Fitting a helical minibinder to PilT

The starting design is an 86-residue minibinder with three helices, and how it sits on its target is uncertain, because the prediction cannot place it reliably. That target is the bacterial twitching motility protein PilT.

Target sequence: MKLLIDTCAFLWFVSGDTKLSHRARAAMERKEAELILSAASIWELAIKSSLGRLILPCPLDEYIAEKIKSGFHILPLSWQHAAAVEAMPFHHRDPFDRLLAAQALAEKMPLVSSDAIFRRYKVDMIW

Starting design: MTRKEKARAFMEPFVGDRPEVTLADMYQIKMDLLRIRHFIRKMLEAIKGDDDYADERKELQILDGFMNDFIEAIEEQIAKKIAREQ

This is the structural model for those sequences.
């Protein structure tokens, strides 16, 4: 089962942070789970870290490279994903969250996220 | 460090002089950056002149600037890769 992982859930999972819900961690740890990280989330991490808006538990490039090698798959952006945002209600102010919602809907993947506003886009959520 | 210097420093470990990173990989990175920038610019157009979204407009303008810097950084790496392979 492919699970699209939001940026915060990814960081909490890889660091063992208890802010990741028990349900989310259990779902991500199942043998049959395919953990999908959006290319947009990688660039969000880079940009927000550069702005001082995201506190990382270790160097970003080290974390990303190791976790890709350990089994995270990267979902590239498509023009279909970018175009789908125009059809979405404007519920989010963060462009990365809107794009992630568009990807979850287009790819028909459940999204692992604590942000309940994704339910307003009718994204299938795990938390 | 300047924003451009940060973008170059971020890009270097992933694509700088690494034989396992192909030219195709670098073009995929560039395409991802262009798609993100396109999305940011579509949002800027949607809120153009709307004072209720002034803070969001500022944030999107900053992100657009970072996307331009990242695109320039990957273009520099692509040019270096092409030159090395000639």
């Amino acid at each position: 089962m492919k699970l699209l992982i939001d940026t915060c859930a990814f960081l909490w999972f890889v660091s063992g942070d208890t802010k990741l819900s028990h349900r989310a961690r259990a779902a991500m740890e199942r043998k049959e789970a395919e953990l999908i990280l959006s290319a947009a989330s990688i660039w969000e991490l880079a940009i927000k870290s550069s702005l001082g808006r995201l506190i990382l538990p270790c160097p970003l490039d080290e974390y990303i490279a190791e976790k890709i090698k350990s089994g995270f798959h990267i979902l590239p952006l498509s023009w279909q994903h970018a175009a789908a945002v125009e059809a979405m209600p404007f519920h989010h102010r963060d462009p990365f969250d809107r794009l992630l919602a568009a990807q979850a809907l287009a790819e028909k993947m459940p999204l692992v996220s604590s942000d309940a506003i994704f339910r307003r886009y009718k994204v299938d959520m795990i938390w | 460090m300047t924003r451009k210097e940060k973008a170059r420093a971020f890009m270097e470990p992933f694509v700088g002089d690494r034989p396992e990173v192909t030219l195709a990989d670098m073009y995929q990175i560039k395409m991802d950056l262009l798609r993100i920038r396109h999305f940011i610019r579509k949002m800027l157009e949607a809120i153009k002149g709307d004072d209720d979204y002034a803070d969001e407009r500022k944030e999107l303008q900053i992100l657009d600037g970072f996307m331009n810097d990242f695109i320039e950084a990957i273009e520099e790496q692509i040019a270096k890769k092409i030159a090395r392979e000639q």

All structures and binding effects described here are computed by a structure prediction model, not measured in a laboratory. Each variant makes one mutation in the current lead, meaning the best design so far, and is compared with it.

Q: What happens when Leu33, in the binder's second helix, becomes His?

A: Predicted affinity is lower, so the starting design remains the current lead. Histidine brings a polar ring in place of a hydrophobic side chain, but neither design has a reliable placement on the target, so contacts cannot explain the difference.

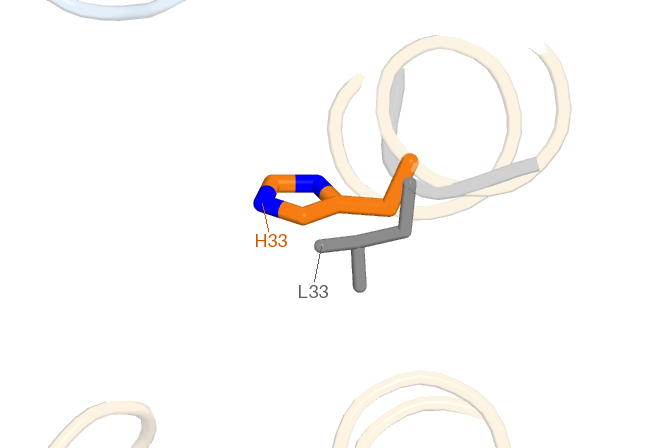
Leu33 to His, with the earlier binder overlaid on the new pose; close-ups show the old side chain in gray, the new in orange and target residues in blue, though none is near enough to appear here. The close-ups each come from a single predicted structure, whose polar contacts are dashed; a bond that most other predictions lack is treated as absent in the text.

Q: How does Phe39 to Val, further along that helix, fare?

A: This variant is a far better predicted binder and becomes the current lead. The binder now settles into a well-defined position, with Val39 against the target's Ala82, Val85, Pro95 and Leu99. These form a hydrophobic patch that probably has room for a compact side chain but not for a phenyl ring.

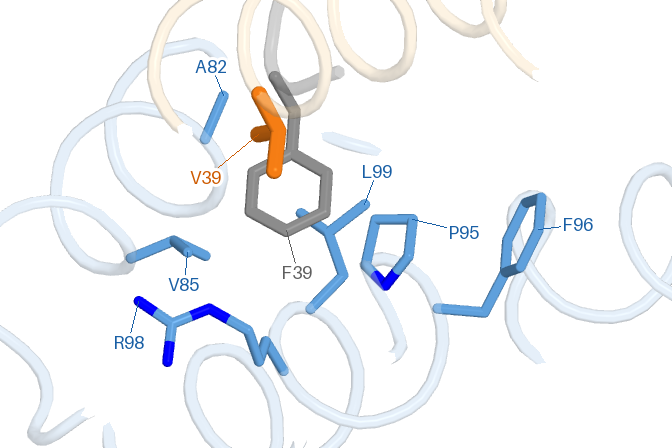
Phe39 to Val, with target residues Ala82, Val85, Pro95 and Leu99.

Q: What does Phe70 to Met do in the third helix?

A: It gives a poorer predicted binder, and Phe70 stays. The ring rests on the target's Trp43, Ala46 and Ile47, whereas methionine reaches only Ile47. Elsewhere, binder Asp32 and His38 pick up contacts with target Trp43 and Trp79, but the first helix loses contacts with target Ser50, Leu60 and Asp61. A broad, rigid ring seems to cover this surface better than a flexible chain.

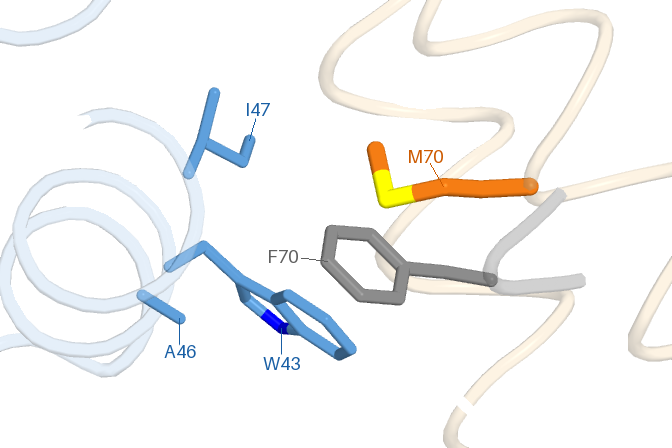
Phe70 to Met, beside the target's Trp43, Ala46 and Ile47.

Q: What about Ile36 to Trp in the second helix?

A: Predicted affinity is far lower, and the mutation is dropped. Ile36 nestles among the target's Ala40, Trp43, Leu77 and Phe96, while with tryptophan the binder can no longer be placed with confidence. The likely cause is size, since a large indole would struggle to enter a space that fits isoleucine.

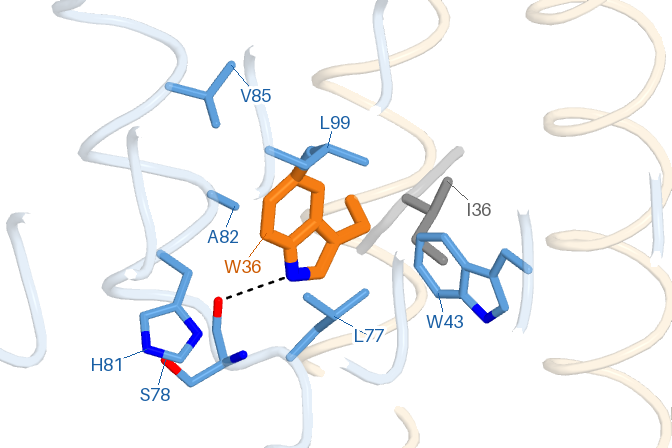
Ile36 to Trp, with target residues including Trp43, Leu77 and Leu99.

Q: And Ile36 to Met?

A: The variant is a poorer predicted binder, so Ile36 is retained. Methionine still meets the target's Ala40, Leu77 and Phe96, but trades Trp43 for Leu99, and binder His38 gains contact with target Trp79. Taken with the tryptophan result, this suggests that the site cares about isoleucine's compact, branched shape as well as its hydrophobicity.

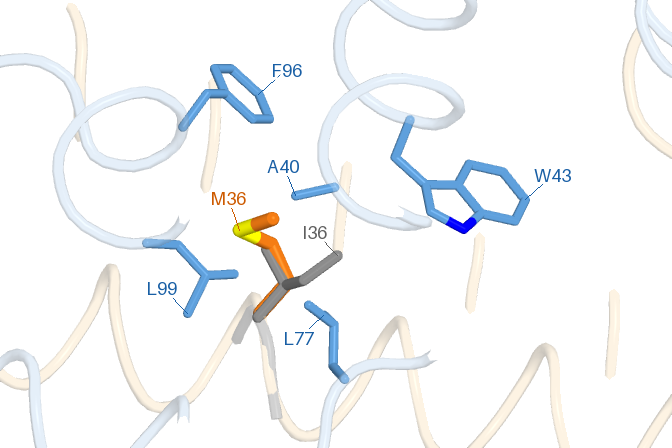
Ile36 to Met, among the target's Ala40, Trp43, Leu77, Phe96 and Leu99.

Q: Next door on the binder, what is the effect of Arg35 to Val?

A: Predicted affinity is higher, and Val35 joins the current lead. Arginine lies against the target's Leu77, Ser78 and Ala82 and hydrogen bonds to the Leu77 backbone. Valine keeps the packing, and binder Gln28 now bonds to that backbone instead. Binder Met43 also reaches target Asp94, while Val39 loses target Ala82. A shorter side chain may let the helix seat itself more comfortably.

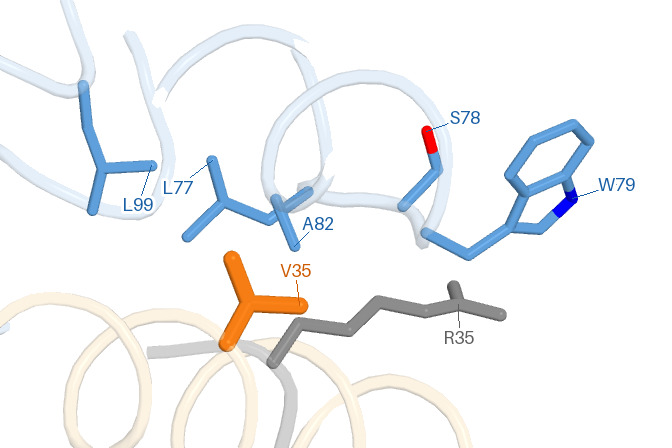
Arg35 to Val, with target residues Leu77, Ser78, Trp79 and Ala82.

Q: How does the third helix respond to Glu59 to Trp?

A: The result is a far poorer predicted binder, and Glu59 is kept. Glutamate forms a salt bridge with Arg53 in a target loop, and with tryptophan the whole placement becomes uncertain. The lost charge pairing, the added bulk or both could be responsible.

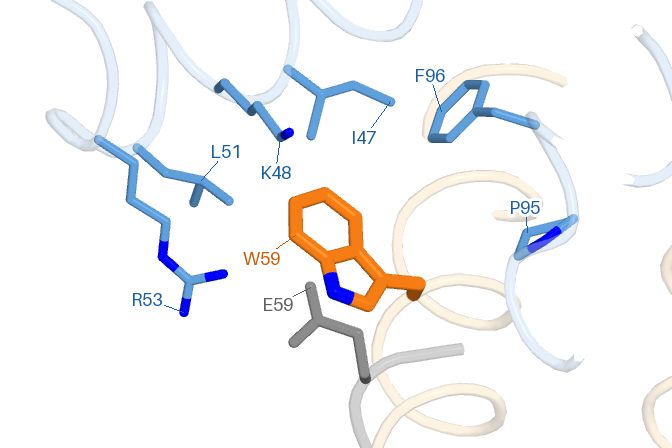
Glu59 to Trp, with target residues including Lys48, Leu51 and Arg53.

Q: One turn along, what comes of Leu63 to Asp?

A: This is a better predicted binder, and it takes over as the current lead. Leucine sits against the target's Ile47, Pro95 and Phe96, which aspartate only grazes. Giving up hydrophobic packing for a charge would usually be a cost, and the contacts do not explain the gain.

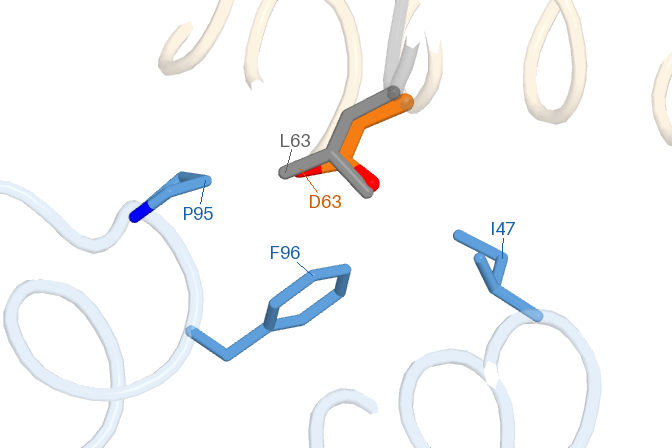
Leu63 to Asp, near the target's Ile47, Pro95 and Phe96.

Q: In the first helix, what does Phe10 to Ile change?

A: Predicted affinity is higher, so Ile10 is carried forward. Phenylalanine touches the target's Ser49, Ser50 and Leu60, whereas isoleucine lies against Ala46. The smaller aliphatic side chain may fit more neatly beside this target helix, pairing with a methyl group rather than with polar serines.

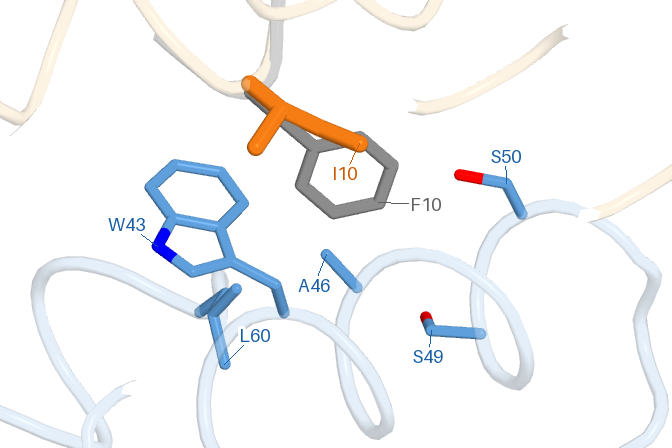
Phe10 to Ile, with target residues Ala46, Ser49, Ser50 and Leu60.

Q: How does Phe70 to Met behave in this updated binder?

A: Here it makes a far poorer predicted binder and is again set aside. The ring spans the target's Trp43, Ala46 and Ile47, and this time methionine holds on to Trp43 alone. In both backgrounds it covers just part of the patch, which supports the idea that the ring's breadth matters.

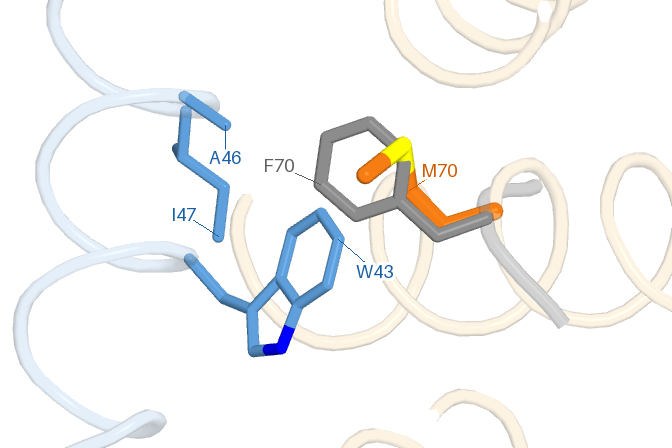
Phe70 to Met in the updated binder, with the target's Trp43, Ala46 and Ile47.

Q: Back in the second helix, what about Val35 to Asn?

A: Predicted affinity is about the same, and the current lead keeps valine. Asparagine retains the target's Ala82 but lets go of Leu77 and Ser78. Binder Val39 regains target Ala82, while binder Asp32 and Met43 lose their packing against target Leu77 and Asp94, respectively. Since a small polar residue serves about as well as valine, the earlier gain over arginine may owe more to size than to hydrophobicity.

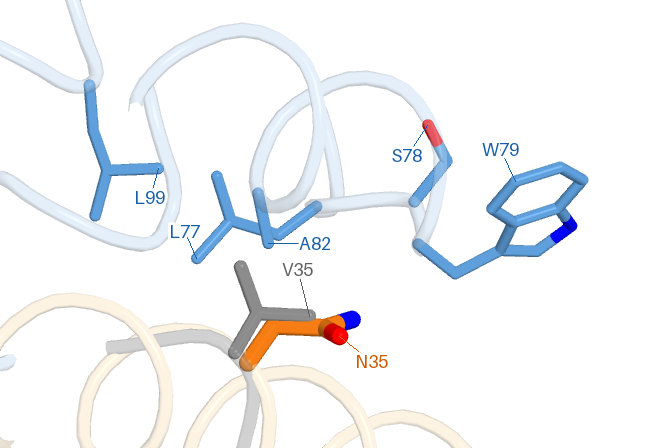
Val35 to Asn, with target residues Leu77, Ser78, Trp79 and Ala82.

Q: What follows from Phe14 to Lys in the first helix?

A: Lysine makes this a poorer predicted binder, so Phe14 remains. The ring leans on the target's Leu60 and Asp61, and lysine replaces that packing with a salt bridge to Asp61. Binder Pro13 also loses target Asp61, and Ile10 shifts from target Ala46 to Trp43. The new charge pair apparently does not repay the lost packing.

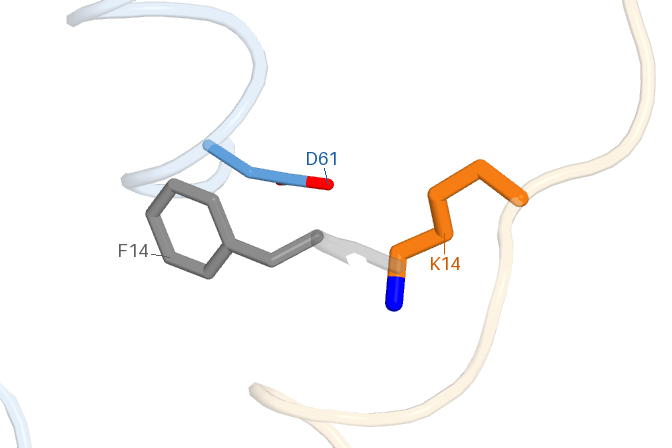
Phe14 to Lys beside the target's Asp61, with the earlier binder overlaid on the new pose.

Q: What if the binder's Asp63 becomes Tyr?

A: There is little change in predicted affinity, and Asp63 stays. Tyrosine restores packing against the target's Ile47, Pro95 and Phe96, which aspartate hardly reaches, while binder Ile10 loses target Ala46. Both leucine and tyrosine fill this space without beating aspartate, so packing from this position seems to add little.

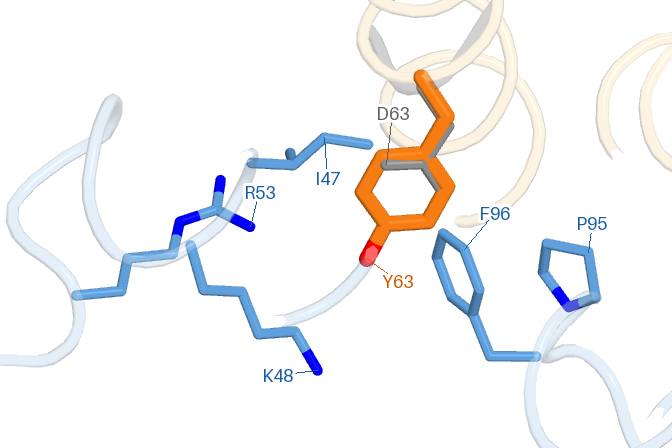
Asp63 to Tyr, with target residues including Ile47, Pro95 and Phe96.

Q: How does Lys42 to Met, in the second helix, compare?

A: It is about as good a predicted binder as the current lead and is not adopted. Lysine just brushes the target's Glu86, while methionine lies against both Val85 and Glu86. The added contact brings no evident benefit, perhaps because it falls at the rim of the hydrophobic patch.

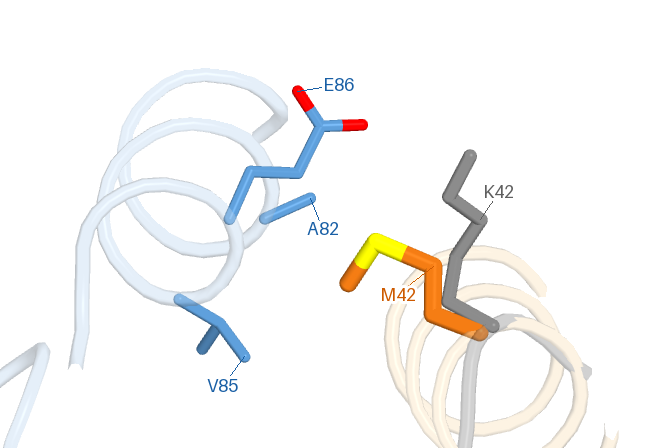
Lys42 to Met, with the target's Ala82, Val85 and Glu86.

Q: A turn earlier, what does His38 to Phe do?

A: Predicted affinity is essentially unchanged, so His38 is kept. Histidine hydrogen bonds to the target's Glu86. Phenylalanine cannot make that bond and rests on target Trp79 and Ala82 instead, so the polar loss and the nonpolar gain may roughly cancel.

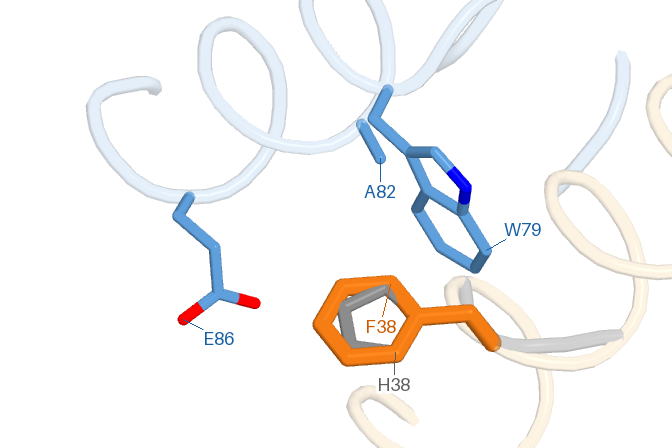
His38 to Phe, with target residues Trp79, Ala82 and Glu86.

Q: What is the effect of Met43 to Glu in the same helix?

A: The two designs are comparable predicted binders, and Met43 stays. Methionine touches the target's Phe90, Arg93, Asp94, Pro95 and Arg98. Glutamate keeps Phe90, Arg93 and Pro95 and forms a salt bridge with Arg98, while binder Ala46 and Asp63 gain packing against target Phe90 and Ile47, respectively. This part of the target mixes nonpolar and charged groups, which may be why it accepts either chemistry.

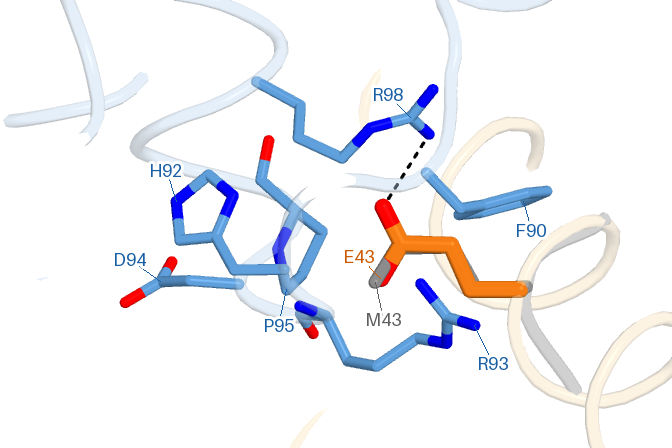
Met43 to Glu, among the target's Phe90, Arg93, Asp94, Pro95 and Arg98.

Q: In the loop between the binder's second and third helices, what about Tyr53 to Gln?

A: Predicted affinity holds about level, and the current lead is unchanged. Tyrosine lies against the target's Phe90 and Arg93, whereas glutamine hydrogen bonds to Arg93. One kind of contact seems able to stand in for the other along this target loop.

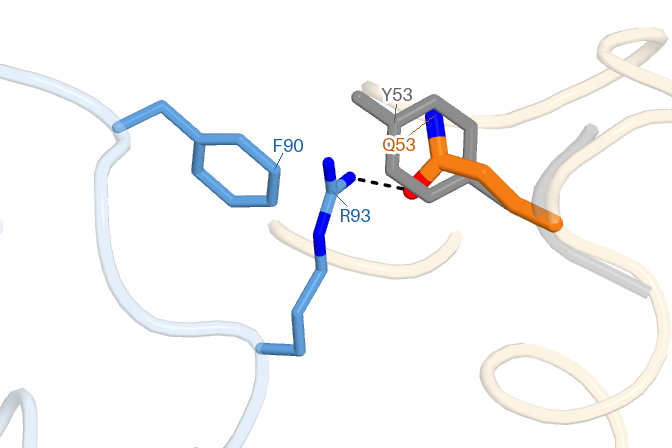
Tyr53 to Gln, beside the target's Phe90 and Arg93.

The best design overall combines Phe10 to Ile, Arg35 to Val, Phe39 to Val and Leu63 to Asp. It is a far better predicted binder than the starting design, and its interface is modelled with confidence.

Final design: MTRKEKARAIMEPFVGDRPEVTLADMYQIKMDLLVIRHVIRKMLEAIKGDDDYADERKELQIDDGFMNDFIEAIEEQIAKKIAREQ

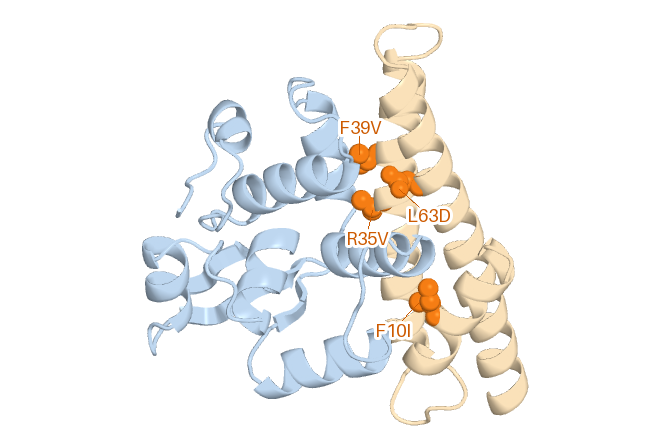
The final complex, with the target in pale blue, the binder in pale orange and the side chains that differ from the start as orange spheres.

So what does PilT want from a binder? The predictions favor compact hydrophobic side chains at the center of the second helix: Ile36 against the target's Trp43, Leu77, Phe96 and Leu99, and Val39 against its Val85, Pro95 and Leu99. Nearby on the binder, they prefer a small residue such as Val or Asn at position 35, and Leu over His at position 33, which meets target Trp43 in the final complex.

On the flanking helices, they favor aromatic rings at binder positions 70 and 14, the former covering target Trp43, Ala46 and Ile47 and the latter Leu60 and Asp61. They also favor Ile at position 10 and a glutamate at 59 to pair with target Arg53. Binder position 63 does better with Asp than Leu and also accepts Tyr, while positions 38, 42, 43 and 53 each tolerate the alternative tried.

The changes to avoid, according to the predictions, are bulky rings at binder positions 36, 39 and 59, flexible methionine at 36 or 70, and lysine in place of the ring at 14. Across these variants, a side chain that fits its site appears to matter more than one that simply touches more of the target.